Nanobody design against a SUKH-4 immunity protein

This site, on the SUKH-4 immunity protein of an Actinomycetes toxin-antitoxin system, poses a mixed chemical problem. The target's chain ends in an acidic stretch followed by a pair of leucines, and the nearby surface offers aromatic rings, a proline-rich loop and charges of both signs. A binder has to cover nonpolar groups while finding partners for the polar ones that it shields from water.

Target sequence: MDHPLGFALTDESGTRAAAGRTLRLIGHVHSPAEFLIGEDTADATVWVLDVARGELHPLNRDRERTERFLAAFGAYLHDGPPAPAPMVLDARQAAERLALLRAGKVAPRAPARPAVPHRKRLRRLLEALERADPDALAASWWCGSIEQAKDDLL

Starting nanobody (VHH) sequence: QVQLQESGGGVVGPGGSLRLACAFSGREFFGYSMAWFRQTPGEERDFVAAIGSAGIRISYGDFVEGRFTITRDNAKNTVNLQMNFLKPEDTADYYCAARRGSRRRGEYDYWGQGTQVTVSS

Backbone model:
Amino acid sequence: MDHPLGFALTDESGTRAAAGRTLRLIGHVHSPAEFLIGEDTADATVWVLDVARGELHPLNRDRERTERFLAAFGAYLHDGPPAPAPMVLDARQAAERLALLRAGKVAPRAPARPAVPHRKRLRRLLEALERADPDALAASWWCGSIEQAKDDLL
Amino acid sequence: QVQLQESGGGVVGPGGSLRLACAFSGREFFGYSMAWFRQTPGEERDFVAAIGSAGIRISYGDFVEGRFTITRDNAKNTVNLQMNFLKPEDTADYYCAARRGSRRRGEYDYWGQGTQVTVSS
Repeated sequence: MDHPLGFALTDESGTRAAAGRTLRLIGHVHSPAEFLIGEDTADATVWVLDVARGELHPLNRDRERTERFLAAFGAYLHDGPPAPAPMVLDARQAAERLALLRAGKVAPRAPARPAVPHRKRLRRLLEALERADPDALAASWWCGSIEQAKDDLL
Repeated sequence: QVQLQESGGGVVGPGGSLRLACAFSGREFFGYSMAWFRQTPGEERDFVAAIGSAGIRISYGDFVEGRFTITRDNAKNTVNLQMNFLKPEDTADYYCAARRGSRRRGEYDYWGQGTQVTVSS
């Protein structure tokens, strides 16, 4: 199952030379044709390779810390409000449902579980990321996702 | 440079459906939050829908009433707005917009040229 940030990690390997490093491939972000995830065979650091440009973007000190980041973002998103469900009722179906509600034949929908407030979710996220790999907060692929989380835009 | 191009507008009868698309040209589409706005003649621009950069944070304007669905495809660099059960009041120019998380509340950095939706009997 793919992570909400588009990460897909695998156990399969192959190697790829890029920007003076040899990377053992361990996954991709969004599309395997565009962004590969690799572990440097010399020092275990983890990178995103932009395939078209041959550019490396740092991720984390090692794969374990990348997995911790994915878990922290997963928790952040899980504790947020659920996406609004689209209404699939036509006018006749909506009228019928309303009549059933008024007659007490169906219950009103339960309200969604209250979400943890964004400020609290963000604090927990940033603390988990800092604890796992503080260098990644300053200059890494994660910076875009962190900026989006700060504005509640993931 | 980021450029946005809307398509899919047209003329449809009440109760009909249209699917708008927004093509994003530029680097790092996956780092942008995307939105749809609409504008009717003589009125201010109305918020229609927004979708976060990861496709998780989704919101709609109150007038949508569950009739529209925003989606994105980060592999194809597109945002779509499926519009169902269209009413004459939905007649407007529809604009795609993009923002990066820069802590500017409600501001969008890039806008498309718009696509016209007309709902008439």

All structures and binding outcomes here come from computation, not from measurement. Residues are numbered sequentially along each chain, not by an antibody scheme, and mutations always refer to the nanobody.

In the starting model, the nanobody's CDR1 lies against the target's His30, Phe35, Arg53 and Trp141 and reaches Gln148. CDR2 runs beside the target's last residues, Asp152 to Leu154, and CDR3 meets Asp151 and Leu153. Each design is made from the best design so far and compared with it.

Design 1. S33A is predicted to boost binding. In CDR1, Ser33 hydrogen bonds to the target's Gln148 and to the backbone of Leu153, while also resting against that leucine. Alanine keeps only the nonpolar contact. The hydrogen bonds may not repay the cost of stripping water from the hydroxyl, leaving a small methyl group as the better neighbor for leucine. S33A is carried forward.

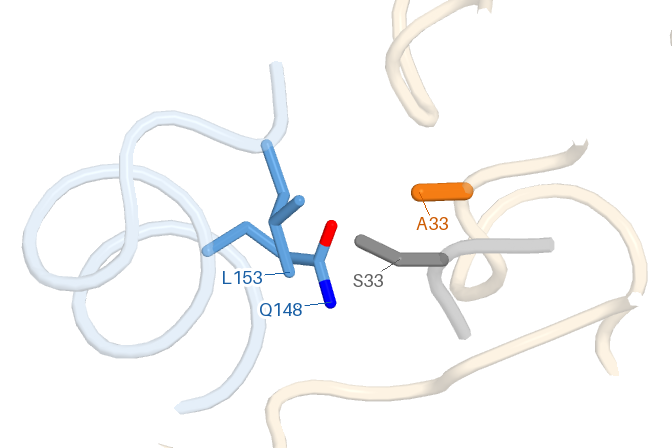
S33A beside the target's Gln148 and Leu153, with the old side chain in gray, the new one in orange and target residues in blue. Each close-up shows one of several predicted models, with close polar atoms joined by dashes; the description keeps to bonds found in a majority of the models.

Design 2. G31S leaves predicted binding about the same. Gly31 in CDR1 hydrogen bonds to the target's Gln148 through its backbone, and serine does likewise. The added hydroxyl finds no partner on the target, so it appears to fit without contributing. Gly31 stays.

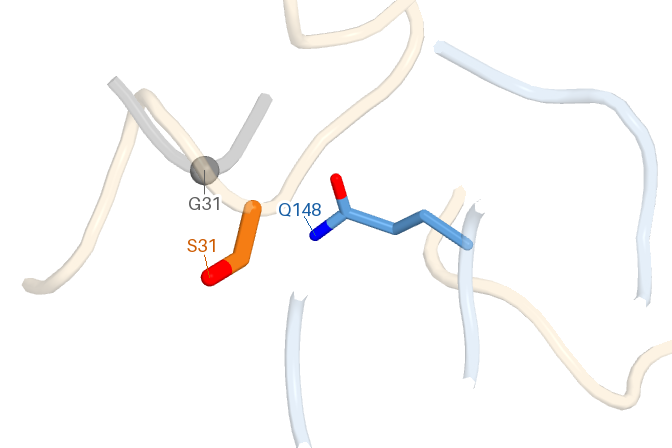
G31S with the target's Gln148.

Design 3. G55Y brings a large predicted loss. Gly55 in CDR2 forms a main-chain hydrogen bond with the target's terminal Leu154, and the tyrosine variant cannot be placed reliably on the target. Glycine may allow a backbone shape or a close approach that a bulky ring prevents, though there are no dependable new contacts to confirm this. The mutation is dropped.

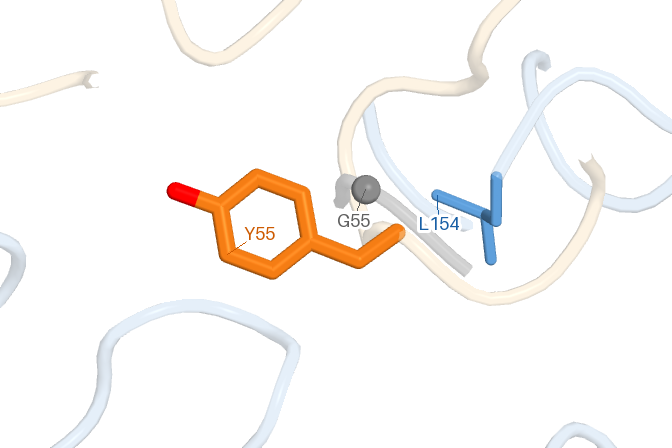
G55Y near the target's Leu154, with the variant laid onto the earlier design's pose.

Design 4. R27Q makes little difference to predicted binding. Arg27 in CDR1 forms a salt bridge with the target's Asp50 but also lies against the like-charged Arg53. Glutamine makes no lasting contact, while the nanobody's Glu28 now touches the target's Phe35 and comes near the like-charged Asp50. Giving up an attraction and a repulsion together may roughly balance out. Arg27 is retained.

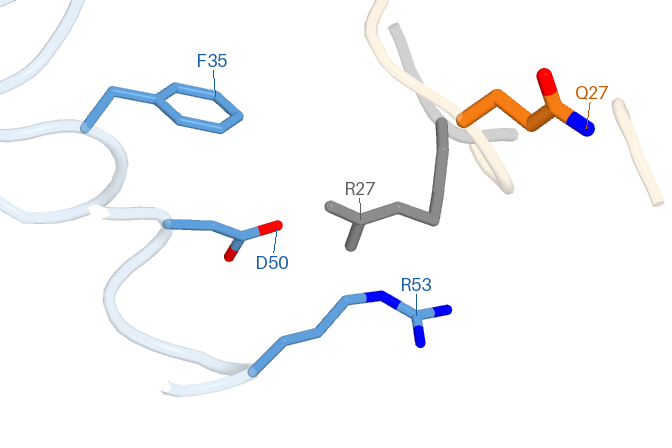
R27Q with the target's Phe35, Asp50 and Arg53.

Design 5. With R27K+G31Y, predicted binding is essentially unchanged. Lys27 loses the salt bridge to the target's Asp50 and remains against Arg53. Tyr31 keeps the backbone bond to the target's Gln148, adds a hydrogen bond to the backbone of Trp141 and lies over Gly144. Position 31 evidently has room for a large side chain, but the two mutations could be either neutral or offsetting. Neither is kept.

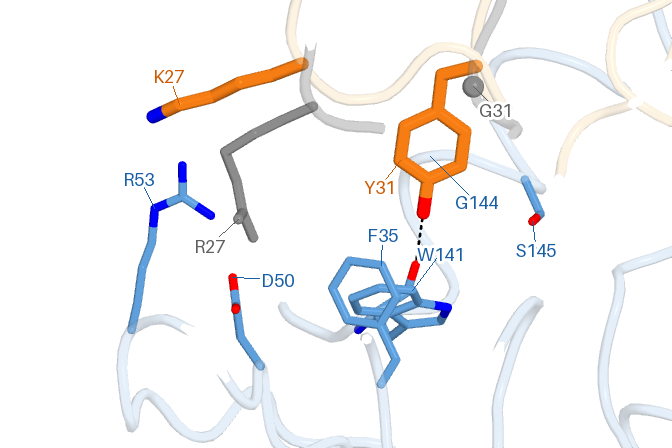
R27K+G31Y among the target's Phe35, Asp50, Arg53, Trp141, Gly144 and Ser145.

Design 6. R57L is predicted to diminish binding sharply. Arg57 in CDR2 forms a salt bridge with the target's Asp152 and a main-chain hydrogen bond with Leu154. With leucine, the model settles on no trustworthy arrangement of the complex. A plausible cause is that a nonpolar side chain leaves the aspartate without its positive partner. Arg57 stays.

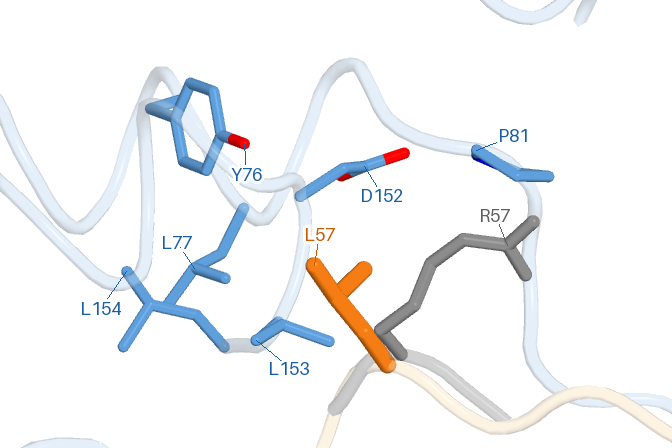
R57L with the target's Tyr76, Leu77, Pro81, Asp152, Leu153 and Leu154.

Design 7. R103S gives neither a predicted gain nor a predicted loss. Arg103 in CDR3 forms a salt bridge with the target's Asp151, whereas serine has no consistent contact with the target. This ion pair seems dispensable, perhaps because water can readily take its place. The best design so far is unchanged.

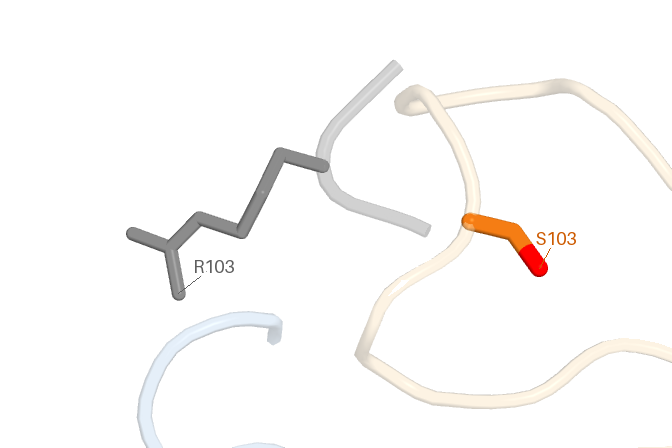
R103S with the old binder laid onto the new pose, where no target residue is close enough to be drawn.

Design 8. I56F has no appreciable effect on predicted binding. Ile56 in CDR2 nestles against the target's Pro4 and Leu77. Phenylalanine keeps Leu77, trades Pro4 for Gly80 and preserves the main-chain bond to Leu154. One nonpolar contact replaces another, which suggests that this patch accepts hydrophobic side chains of different shapes. Ile56 is retained.

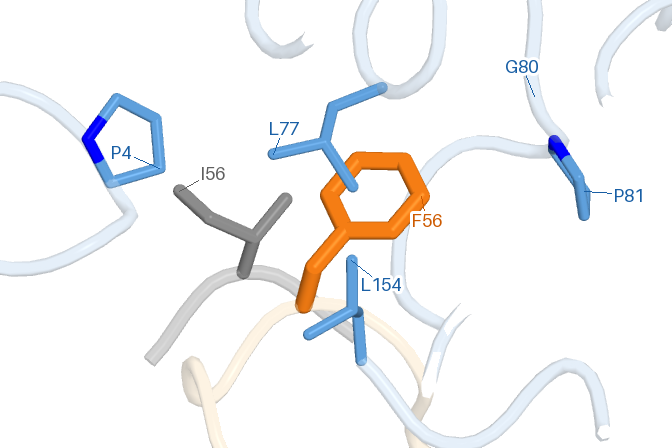
I56F with the target's Pro4, Leu77, Gly80, Pro81 and Leu154.

Design 9. A33M causes a large predicted loss. Methionine touches the target's Leu153 just as Ala33 does, and the nanobody's Arg57 even gains a hydrogen bond to the backbone of Asp152, so the contacts alone do not explain the result. Since alanine fares better than both serine and methionine, the likeliest reading is a tight, nonpolar space that a long side chain crowds. Ala33 stays.

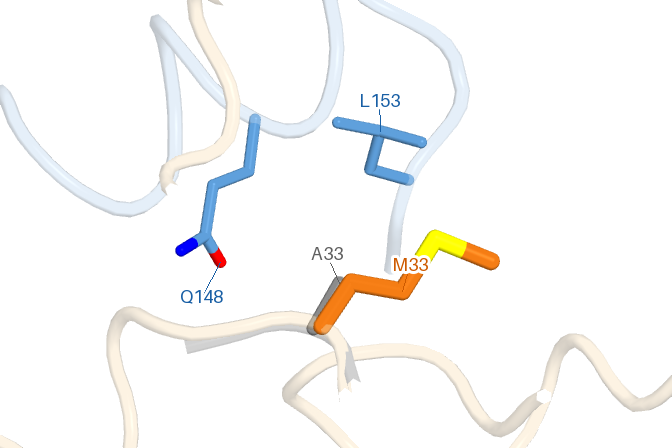
A33M beside the target's Gln148 and Leu153.

Design 10. I58M+R103D is predicted to diminish binding. Ile58 in CDR2 sits against the target's Ala83 and Pro84, which methionine only grazes. Asp103 gives up the salt bridge with the target's Asp151 and lies near the like-charged Glu147. The nanobody's Ala54, Gly55 and Ile56 lose their main-chain bonds to Leu154, while its framework picks up contacts with the target's Pro86, Val88 and Leu89, suggesting a shifted pose. Losing the salt bridge alone is harmless in design 7, so repulsion, looser packing or both may be responsible. Both mutations are dropped.

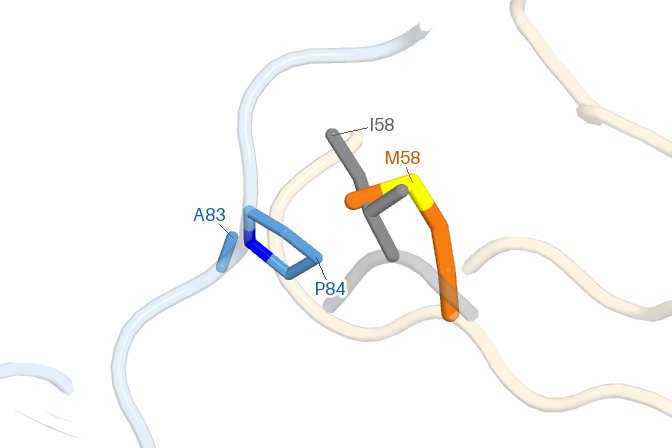
I58M, one of the two mutations, with the target's Ala83 and Pro84.

Design 11. G101L is predicted to diminish binding greatly. Gly101 in CDR3 just brushes the target's Glu147, Gln148, Asp151 and Leu153, and the leucine variant yields no dependable binding pose. These surroundings are mostly polar and acidic, so a branched hydrocarbon may shield them from water while offering nothing in return. The mutation is not kept.

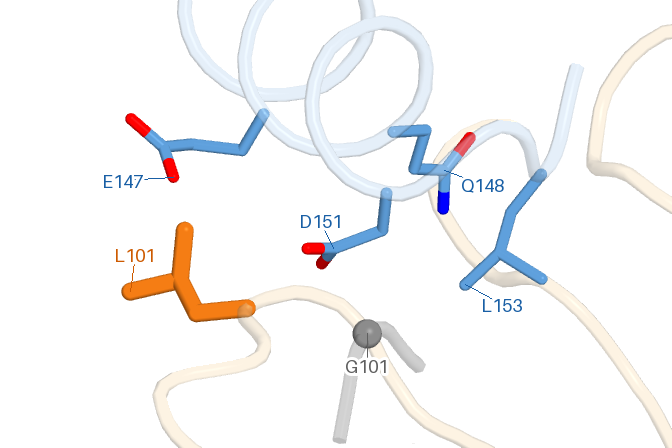
G101L with the target's Glu147, Gln148, Asp151 and Leu153.

Design 12. For F30I+G31A, the result is a large predicted loss. In CDR1, isoleucine touches the same target residues as Phe30, namely His30, Phe35 and Trp141, and Ala31 keeps the backbone bond to Gln148. The contacts therefore show no obvious defect. Because position 31 tolerates serine, suspicion falls on the loss of a flat ring from an aromatic cluster, although neither mutation is tested alone. Both are discarded.

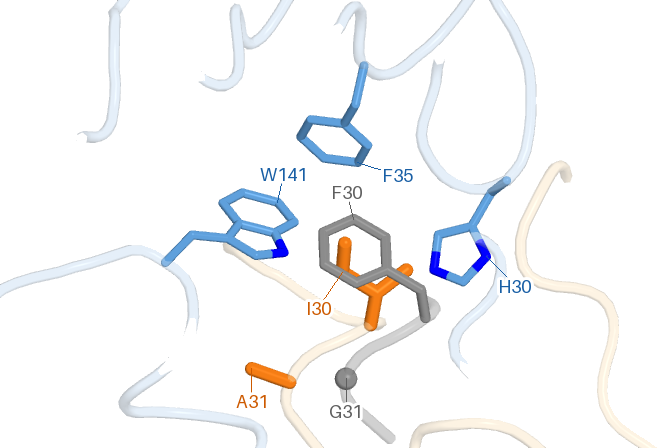
F30I+G31A with the target's His30, Phe35 and Trp141.

Design 13. R27W gives a predicted loss. Tryptophan stays against the target's Arg53 but cannot replace the salt bridge from Arg27 to Asp50. Glutamine also gives up that bridge, at no apparent cost, so the trouble is more likely a large, rigid ring fitting poorly in this charged patch. Arg27 stays.

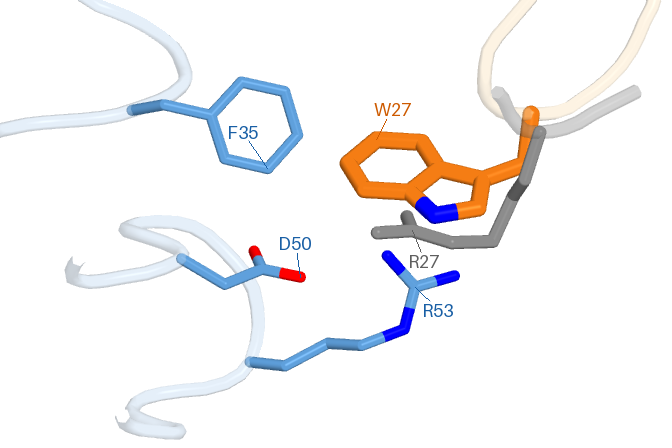
R27W with the target's Phe35, Asp50 and Arg53.

Design 14. G31R+G101R is predicted to boost binding. Arg31 keeps the backbone bond to the target's Gln148, covers Gly144 and hydrogen bonds to the backbone of Trp141. Arg101 turns a glancing contact into a salt bridge with the target's Asp151. Nearby, the nanobody's Ser102 settles against Asp151 and its Arg99 leaves Leu153. Position 101 can thus hold a long side chain, and a flexible, positive one plausibly suits its acidic neighbors better than leucine does. The gain cannot be assigned to either mutation alone, and both are carried forward.

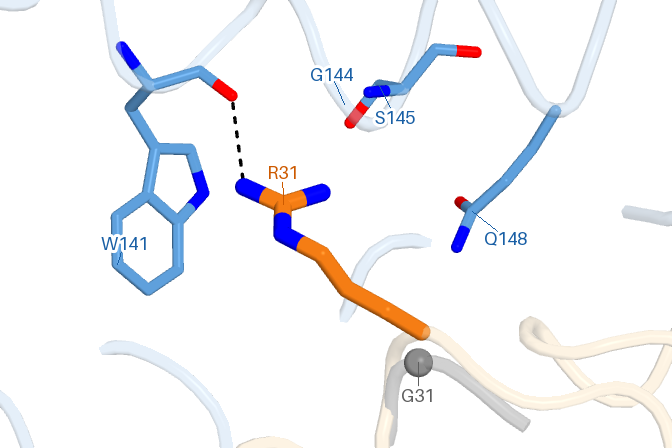
G31R, one of the two mutations, with the target's Trp141, Gly144, Ser145 and Gln148.

Design 15. A large predicted loss follows from F30Q+R101K. Unlike Phe30, glutamine reaches only the target's His30, losing Phe35 and Trp141. Lys101 keeps the positive charge of Arg101 but not its salt bridge, and merely skims the target's Asp151 and Leu153. Either change could matter, though this is another steep drop that accompanies removal of the ring at position 30. Neither mutation is kept.

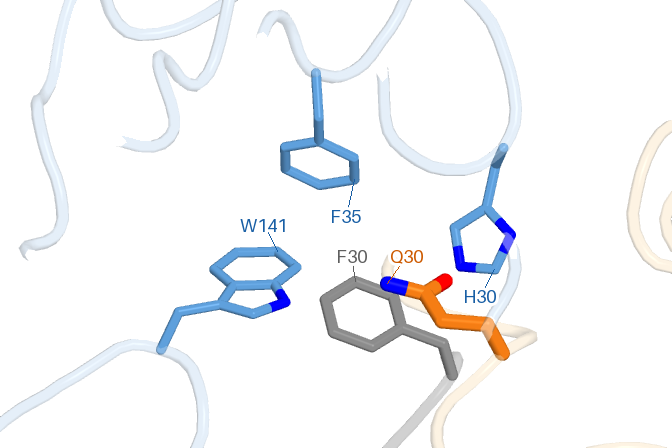
F30Q, one of the two mutations, with the target's His30, Phe35 and Trp141.

Design 16. R57K leaves predicted binding roughly level. Like Arg57, lysine forms a salt bridge with the target's Asp152, and it also lies against that residue, although the main-chain bond to Leu154 is lost. Set beside the result for leucine, this suggests that the position needs a positive charge more than it needs arginine in particular. Arg57 is retained.

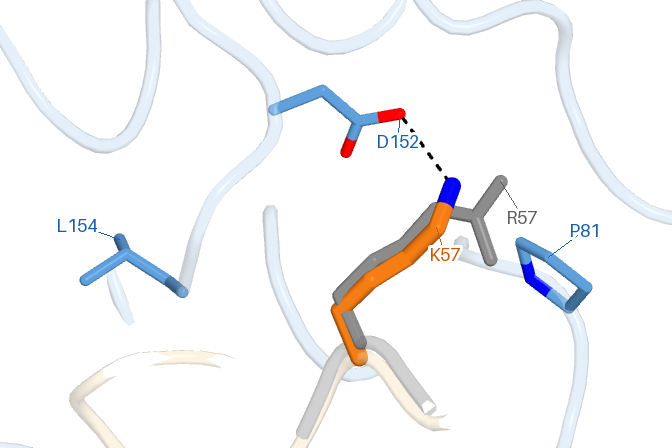
R57K with the target's Pro81, Asp152 and Leu154.

Design 17. R31N yields a predicted gain. Asparagine gives up the hydrogen bond from Arg31 to the backbone of the target's Trp141, but keeps the contact with Gly144 and the backbone bond to Gln148. The nanobody's Ser53 now rests against Gln148 and its Arg100 forms a backbone hydrogen bond to it, while contacts with the target's Ala83 and Met87 are lost. A compact polar side chain may cover Gly144 with less loss of flexibility than arginine, but the contacts do not settle the reason. R31N is carried forward.

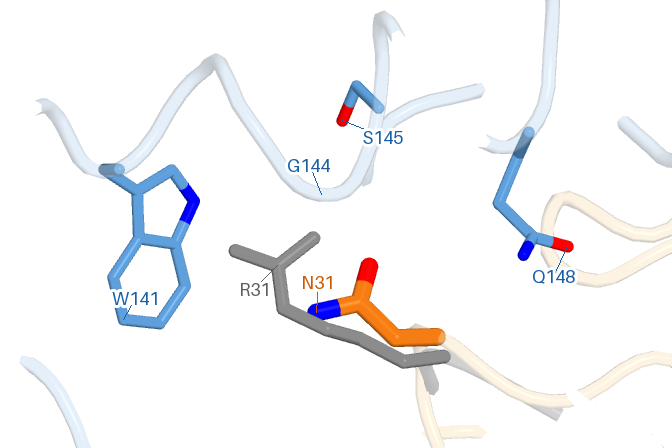
R31N with the target's Trp141, Gly144, Ser145 and Gln148.

The best design overall is design 17, which differs from the start by G31N+S33A+G101R. It shows a large predicted gain over the starting nanobody, and its interface is modelled with confidence.

Final nanobody sequence: QVQLQESGGGVVGPGGSLRLACAFSGREFFNYAMAWFRQTPGEERDFVAAIGSAGIRISYGDFVEGRFTITRDNAKNTVNLQMNFLKPEDTADYYCAARRRSRRRGEYDYWGQGTQVTVSS

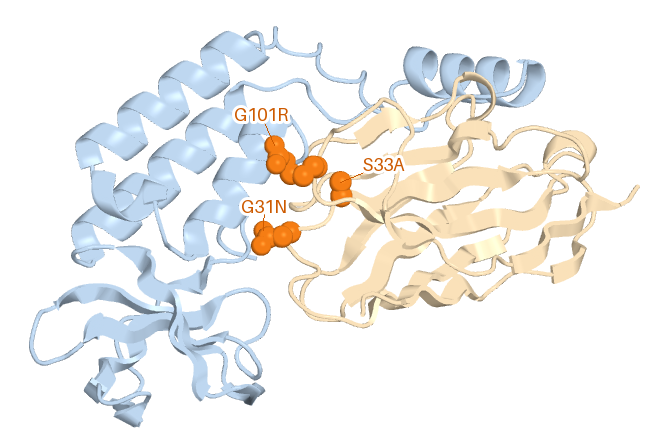
The whole final complex, with the target in pale blue, the nanobody in pale orange and the side chains that differ from the start as orange spheres.

The predictions favor a binder that grips the end of the target's chain and the aromatic cluster nearby. In CDR2, nanobody residues 53 to 56 make main-chain hydrogen bonds with the target's Leu153 and Leu154. Glycine is the choice to keep at 55, isoleucine or phenylalanine serves at 56, and arginine or lysine at 57 pairs with the target's Asp152. In CDR1, the favored residues are a small, nonpolar alanine at 33 against the target's Leu153, asparagine at 31 over Gly144, and phenylalanine at 30 among His30, Phe35 and Trp141. In CDR3, arginine at 101 pairs with the target's Asp151. The evidence for positions 30 and 101 rests wholly or partly on paired mutations.

The salt bridges from nanobody positions 27 and 103 can each be given up with little predicted effect, and extra hydrogen bonds do not reliably help. The predictions argue against bulk at 33 or 55, leucine at 57 or 101 beside the target's acidic residues, and tryptophan at 27. More tentatively, they disfavor removing the ring at 30, or combining methionine at 58 with a negative charge at 103.